User: The target is Group III truncated hemoglobin from Chitiniphilus.

Target sequence: MSSLAYAIGIDRIMAVIDDFIDVASQHPVMIALISRAPAATPWRQRLLAFWYAALDGESYRLAARNDEASLFNLVGSSEWRTLDEVLRGAIERNLPPYLARQWDRRLDSIGESIPG

Starting binder: NEEEEELLKKIDEDDLEDLRDILKALRRSFERHREEQGEGGELSEEEEEKMLKYIFENGFKFFMWEFENEDEEVARKVFKKLFKKFVN

In silico complex, binder last:
């Protein structure tokens, strides 16, 4: 399986994450979600480690060190829907359409595979 | 030097673990891309140098992204030491 992480490149992945965090830090639902984690959580680093692995096809191994299990419990909720919308926006703003669609499909897979 | 030591004090074990994991992921993604292009098999010296350059350059981008307020030249020296430790 080809590496979507390589195709996108770490620069663009970091740009998506920075865009996501910038928007999320101003969104009441996302602020509440972030507040569930310890205050000094290095979200930029954690999100990059998670997404680089997920886009490389090694999904969830790096995420085990993040509070990802609690986020997965939000699938189907309004909080997950908001997270999904904000992230897709960041993806689509920072990537050419053919790469953005591939990342969006990985998000679809995560939303479908997580038990409630 | 003392600037390098100051930066090293800011790098905790979680930071080191994340850096190691990113460097491994960068190597793996390079290797998967190479295989997809039909270039599998043993790496030549030139290919190995290209791979190490890829891992170093992108790993350093991650390191500077994490420590964005630090002096770039100091960060490069610290990163180079960590790189040699993890990517050998």
């Amino acid at each position: 399986m080809s590496s979507l992480a390589y195709a996108i490149g770490i620069d663009r992945i970091m740009a998506v994450i920075d865009d996501f965090i910038d928007v999320a830090s101003q969104h009441p639902v996302m602020i509440a979600l972030i507040s569930r984690a310890p205050a000094a959580t290095p979200w930029r680093q954690r999100l990059l480690a998670f997404w680089y692995a997920a886009l490389d096809g090694e999904s969830y191994r790096l995420a085990a060190r993040n509070d990802e299990a609690s986020l997965f419990n939000l699938v189907g909720s309004s909080e997950w829907r908001t997270l999904d919308e904000v992230l897709r926006g960041a993806i689509e703003r920072n990537l050419p359409p053919y790469l953005a669609r591939q990342w969006d499909r990985r998000l679809d897979s995560i939303g479908e595979s997580i038990p409630g | 030097n003392e600037e390098e030591e100051e930066l090293l004090k800011k790098i905790d074990e979680d930071d080191l673990e994340d850096l190691r994991d990113i460097l491994k992921a960068l190597r793996r993604s390079f290797e998967r891309h190479r295989e997809e292009q039909g270039e599998g098999g043993e790496l030549s010296e030139e290919e190995e140098e290209k791979m190490l350059k890829y891992i170093f350059e992108n790993g350093f981008k991650f390191f500077m992204w994490e420590f964005e307020n630090e002096d770039e030249e100091v960060a490069r020296k610290v990163f180079k030491k960590l790189f040699k430790k993890f990517v050998n």

Model: All structures here are computed, so every effect on binding is a prediction rather than a measurement.

User: Should I expect D14E in the binder to leave binding intact, or change it?

Model: Leave it intact, by prediction. Aspartate and glutamate at this helix 2 position both form a salt bridge with target R46, so the extra length seems to add nothing. The starting design remains the running best.

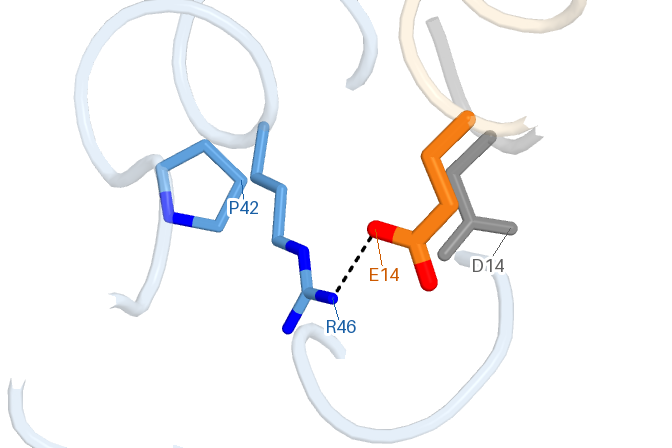
D14E beside target P42 and R46, with the old side chain gray, the new one orange and target residues blue. Here and below, any dashes link polar atoms that lie close in one sampled model; a bond that most other predictions lack is treated as absent in the text.

User: Does E36L improve recognition of the target?

Model: No, predicted recognition is unaffected. The helix 2 glutamate rests against target S2, and leucine also reaches M1. Extra contact with the tip of the target chain appears to be worth little, and E36 stays.

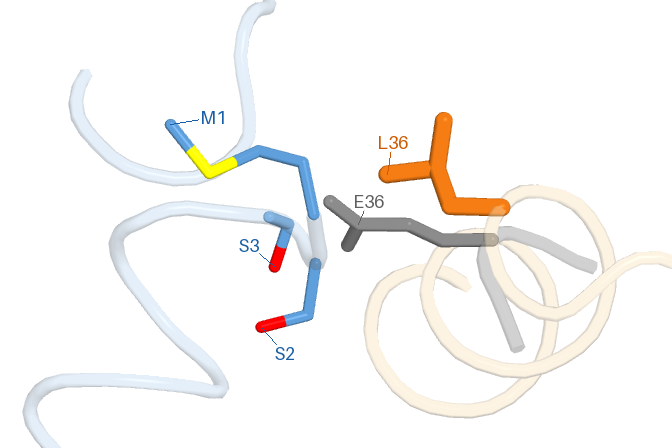
E36L with target M1, S2 and S3.

User: Does D21S improve binding?

Model: No, it is predicted to be roughly neutral and is not kept. Serine gives up the salt bridge from this helix 2 site to target R65 and finds no steady partner. Binder E17 and D18 also pair with R65, which may make D21 dispensable.

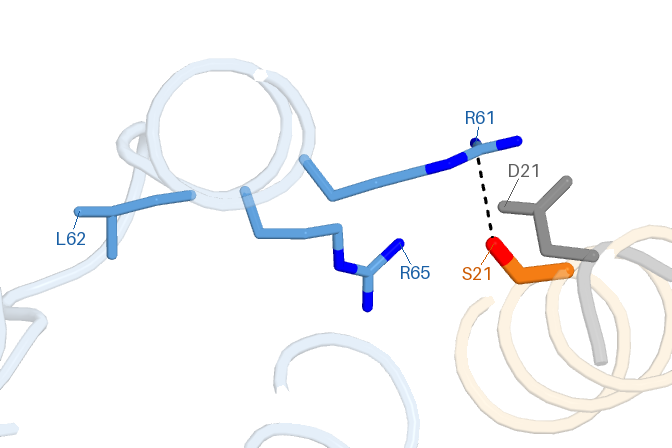
D21S with target R61, L62 and R65.

User: What consequence does R28Y have for binding?

Model: Essentially none is predicted, so R28 stays. On helix 2, arginine forms a salt bridge with target E58 but sits near the positive target R61. Tyrosine hydrogen-bonds to E58 and touches target D56, while binder R32 loses its bridge to D56. The gains and losses may cancel.

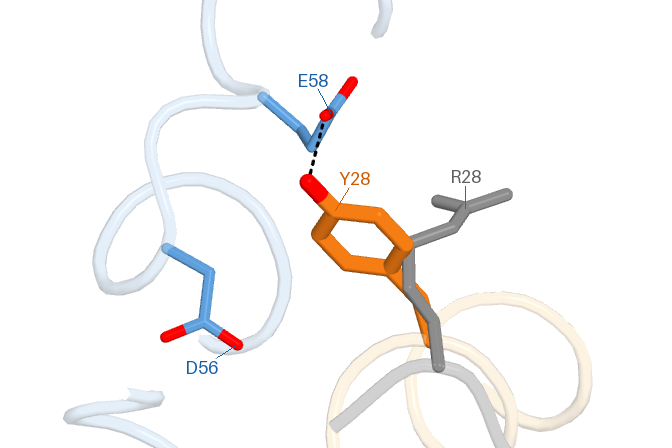
R28Y with target D56 and E58.

User: Does L26A make this a better or a worse binder?

Model: A better one, by prediction, and it becomes the running best. Leucine on helix 2 lies against target Y52, which alanine only grazes. Binder N58 gains a hydrogen bond to Y52, and binder D14 gains a salt bridge and a backbone hydrogen bond with target R65. Meanwhile, binder D21 and R32 lose their bridges to target R65 and D56 respectively, and binder S29 loses its packing against Y52. A smaller side chain plausibly lets the helices settle differently around that tyrosine.

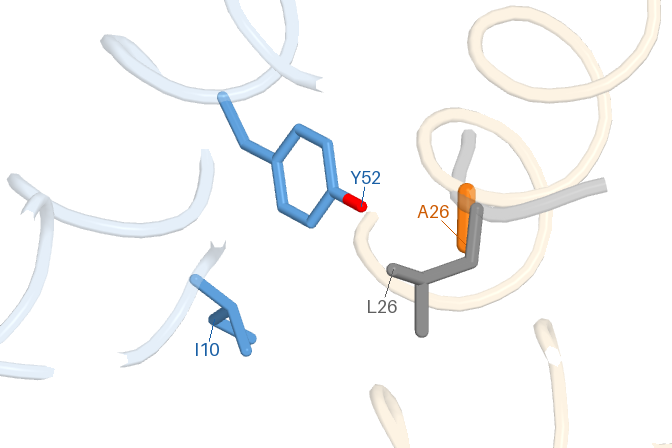
L26A with target I10 and Y52.

User: With L26A in place, should I expect F30L to change binding?

Model: No, predicted binding holds steady. In the running best, this helix 2 phenylalanine only brushes target Y6. Leucine makes fuller contact, but binder D14 loses its links to target R65. With no net benefit, F30 stays.

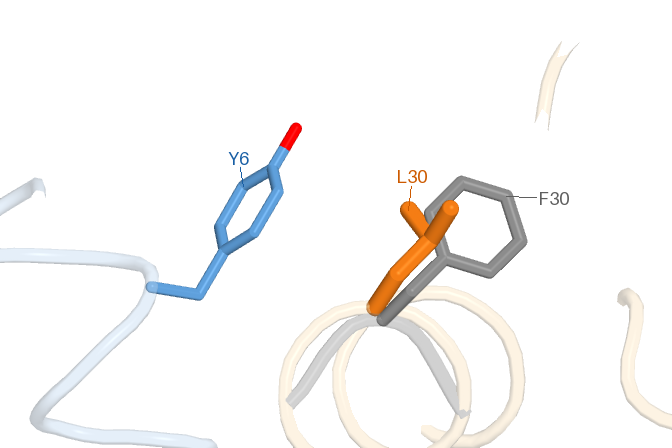
F30L with target Y6.

User: Does S29E confer improved recognition?

Model: No, predicted recognition worsens greatly, so S29 stays. This helix 2 serine hydrogen-bonds to target S3 and the backbone of target Y6. Glutamate instead presses against target S3, A5, Y6 and Y52, hydrogen-bonds to Y52 and brings its charge near target D56. Binder Y54 loses its hydrogen bond to Y52, and binder N58 its packing there. Crowding, lost serine bonds and repulsion could all contribute.

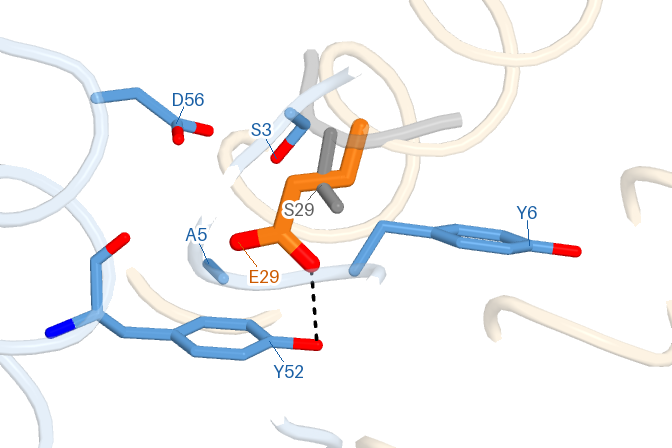
S29E with target S3, A5, Y6, Y52 and D56.

User: Does E68R improve binding?

Model: No, the modeled effect is roughly neutral, and E68 stays. This loop residue trades a salt bridge with target R44 for a like charge beside it, and binder D14 loses its bridge to target R65. The contacts don't explain why that costs so little.

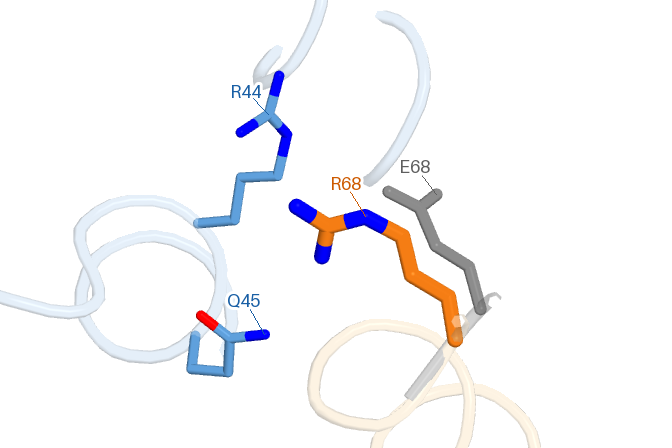
E68R with target R44 and Q45.

User: What does E17A do to binding?

Model: Predicted binding is about the same, so it is not kept. Alanine on helix 2 still touches target R65 but cannot form glutamate's salt bridge. Binder D14 loses its backbone hydrogen bond to R65, while binder K61 gains contact with target I10. This charge pair also looks dispensable on its own.

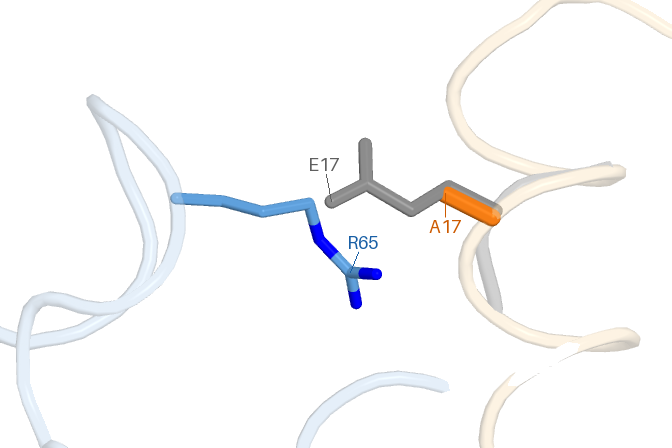
E17A with target R65.

User: Is the S29L variant a better or a worse binder?

Model: A far worse one, by prediction, and it is dropped. Leucine touches target A5, Y52 and D56 but cannot make serine's hydrogen bonds. Binder R28 and R32 gain bridges to D56, yet binder D14 loses its links to target R65, and binder I22 leaves target A49. Since an uncharged replacement also does badly, serine's small size and hydroxyl are probably what matter.

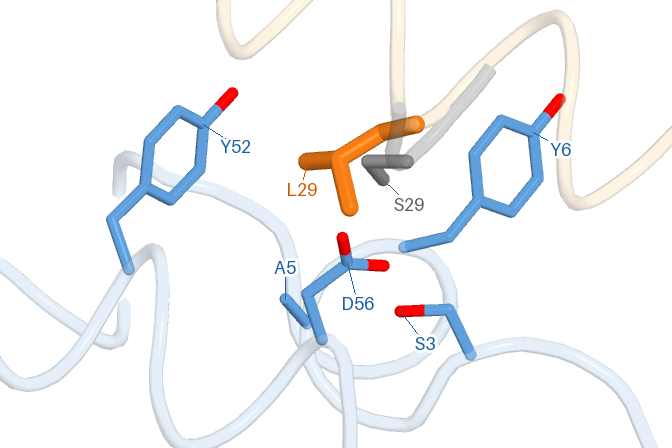
S29L with target S3, A5, Y6, Y52 and D56.

User: Should I expect F62M to leave binding intact, or change it?

Model: Change it for the better, the predictions say, so it joins L26A in the running best. Both side chains reach from helix 3 to target Q45 and L48. Binder A26 now sits against target Y52, and binder K61 against target I10, although binder D14 and I22 lose contacts with target R65 and A49 respectively. Flexible methionine may fit this patch more easily than a rigid ring.

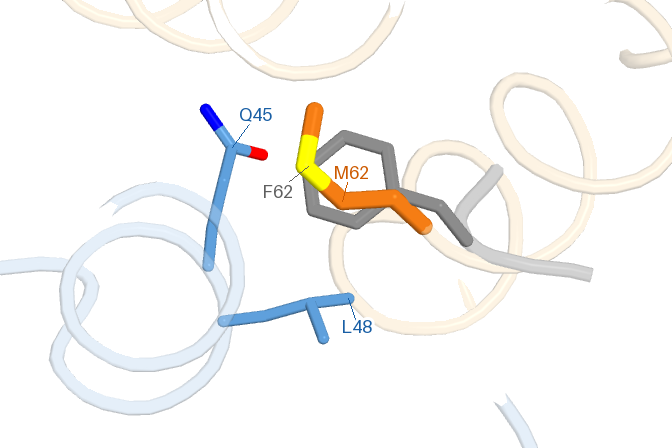
F62M with target Q45 and L48.

User: Does E49K improve recognition?

Model: No, computed recognition is unaffected. Neither residue at this helix 3 position makes lasting contact with the target, which probably explains why reversing the charge is tolerated. The running best is unchanged.

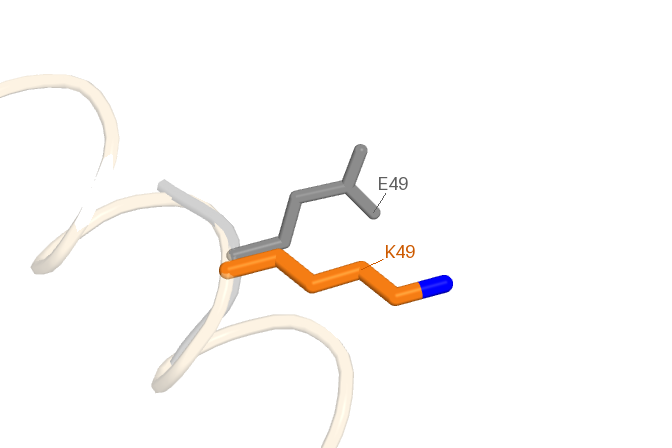
E49K, with no target residue close enough to draw.

User: Does M62I improve binding?

Model: No, it makes predicted binding much worse, so M62 stays. Isoleucine still meets target Q45 and L48 and adds I10, and binder I22 regains target A49. However, binder K61 loses contact with I10, and binder D15 loses a hydrogen bond to Q45. Unlike methionine and phenylalanine, isoleucine branches right beside the backbone, which may disturb how helix 3 sits.

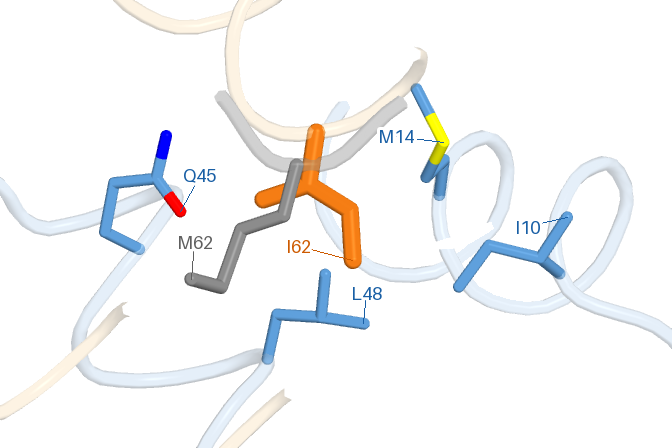
M62I with target I10, M14, Q45 and L48.

User: What consequence does E66S have?

Model: Little or none for predicted binding. Glutamate on helix 3 leans against target Q45, whereas serine hydrogen-bonds to it. That seems an even exchange, and E66 stays.

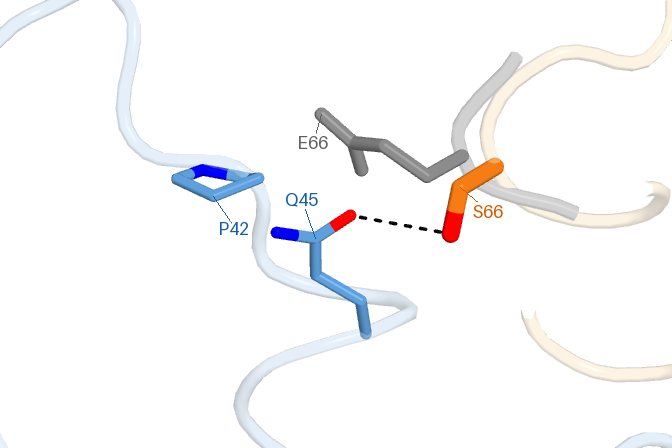
E66S with target P42 and Q45.

User: Would you judge the binder better or worse with H33L?

Model: Neither; it is predicted to stay comparable, and H33 is retained. Both residues cover target Y6 from helix 2, and leucine also touches target S3. The contact apparently doesn't depend on histidine's polar ring.

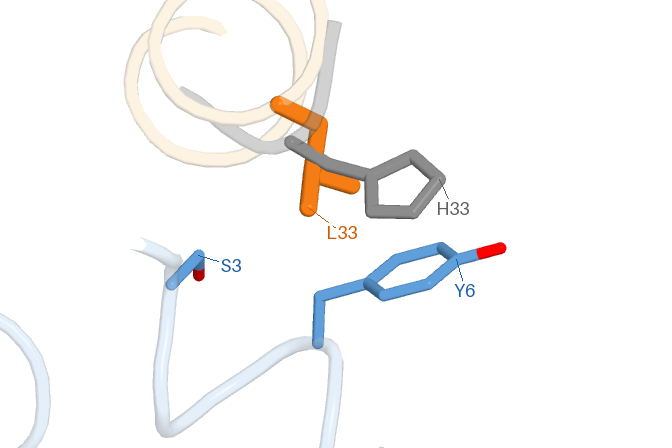
H33L with target S3 and Y6.

User: Should I expect I22L to change binding?

Model: Yes, predicted binding improves, and this variant becomes the running best. Isoleucine on helix 2 touches target L48 and Y52, while leucine keeps only Y52. However, binder M62 now reaches target A49, and binder E66 hydrogen-bonds to target Q45. Moving the branch away from the backbone may let neighboring residues fit better, and leucine generally suits helices well.

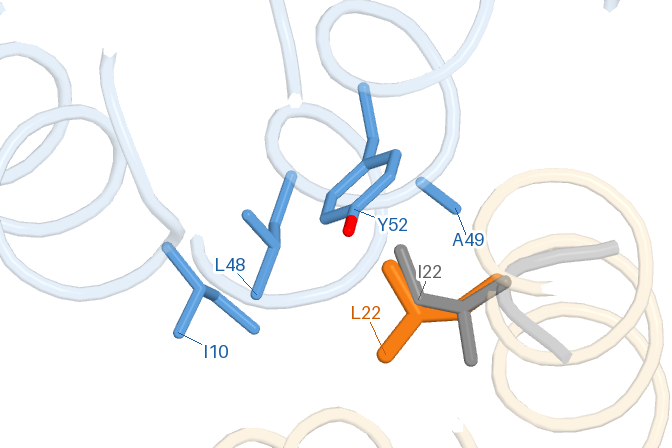
I22L with target I10, L48, A49 and Y52.

User: Does D14E confer improved recognition in this background?

Model: No, predicted recognition is again unaffected. Either acidic residue pairs with target R46, and D14 stays.

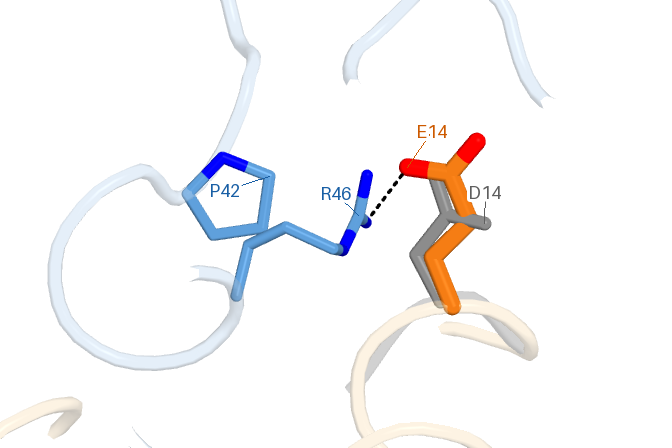
D14E with target P42 and R46.

User: Which design is best overall?

Model: The I22L+L26A+F62M variant. It is predicted to bind far better than the start, and its interface is modeled with confidence.

Final binder: NEEEEELLKKIDEDDLEDLRDLLKAARRSFERHREEQGEGGELSEEEEEKMLKYIFENGFKMFMWEFENEDEEVARKVFKKLFKKFVN

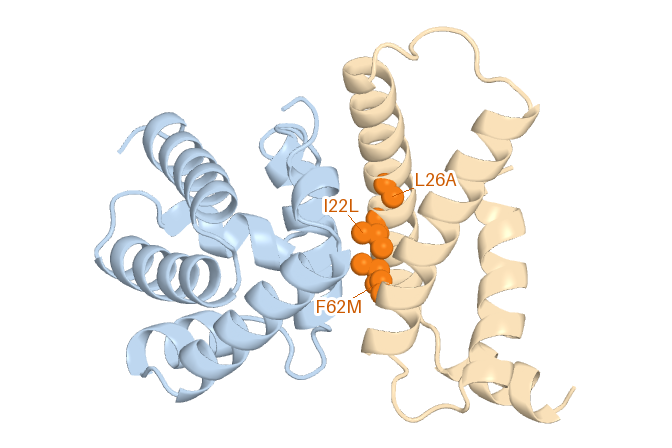
The final complex, with the target pale blue, the binder pale orange and the I22L+L26A+F62M side chains as orange spheres.

User: What does this target want from a binder?

Model: The predictions favor a close fit around target Y52 and the nearby Q45, L48 and A49. On binder helix 2, that means leucine at 22, small alanine at 26 beside A25, and serine at 29 to hydrogen-bond with target S3 and the Y6 backbone. On helix 3, they favor flexible methionine at 62.

Binder Y54 and N58 hydrogen-bond to target Y52, binder K61 pairs with target D11, and binder W65 spreads across target M14, I17, D18, R44 and L48. No variant changes these positions, so their value is inferred from contacts alone.

The charged binder positions that were varied tolerate individual changes without predicted gain. The things to avoid are larger residues such as glutamate or leucine at 29 and isoleucine at 62. Side-chain shape appears to matter more here than touching additional target residues.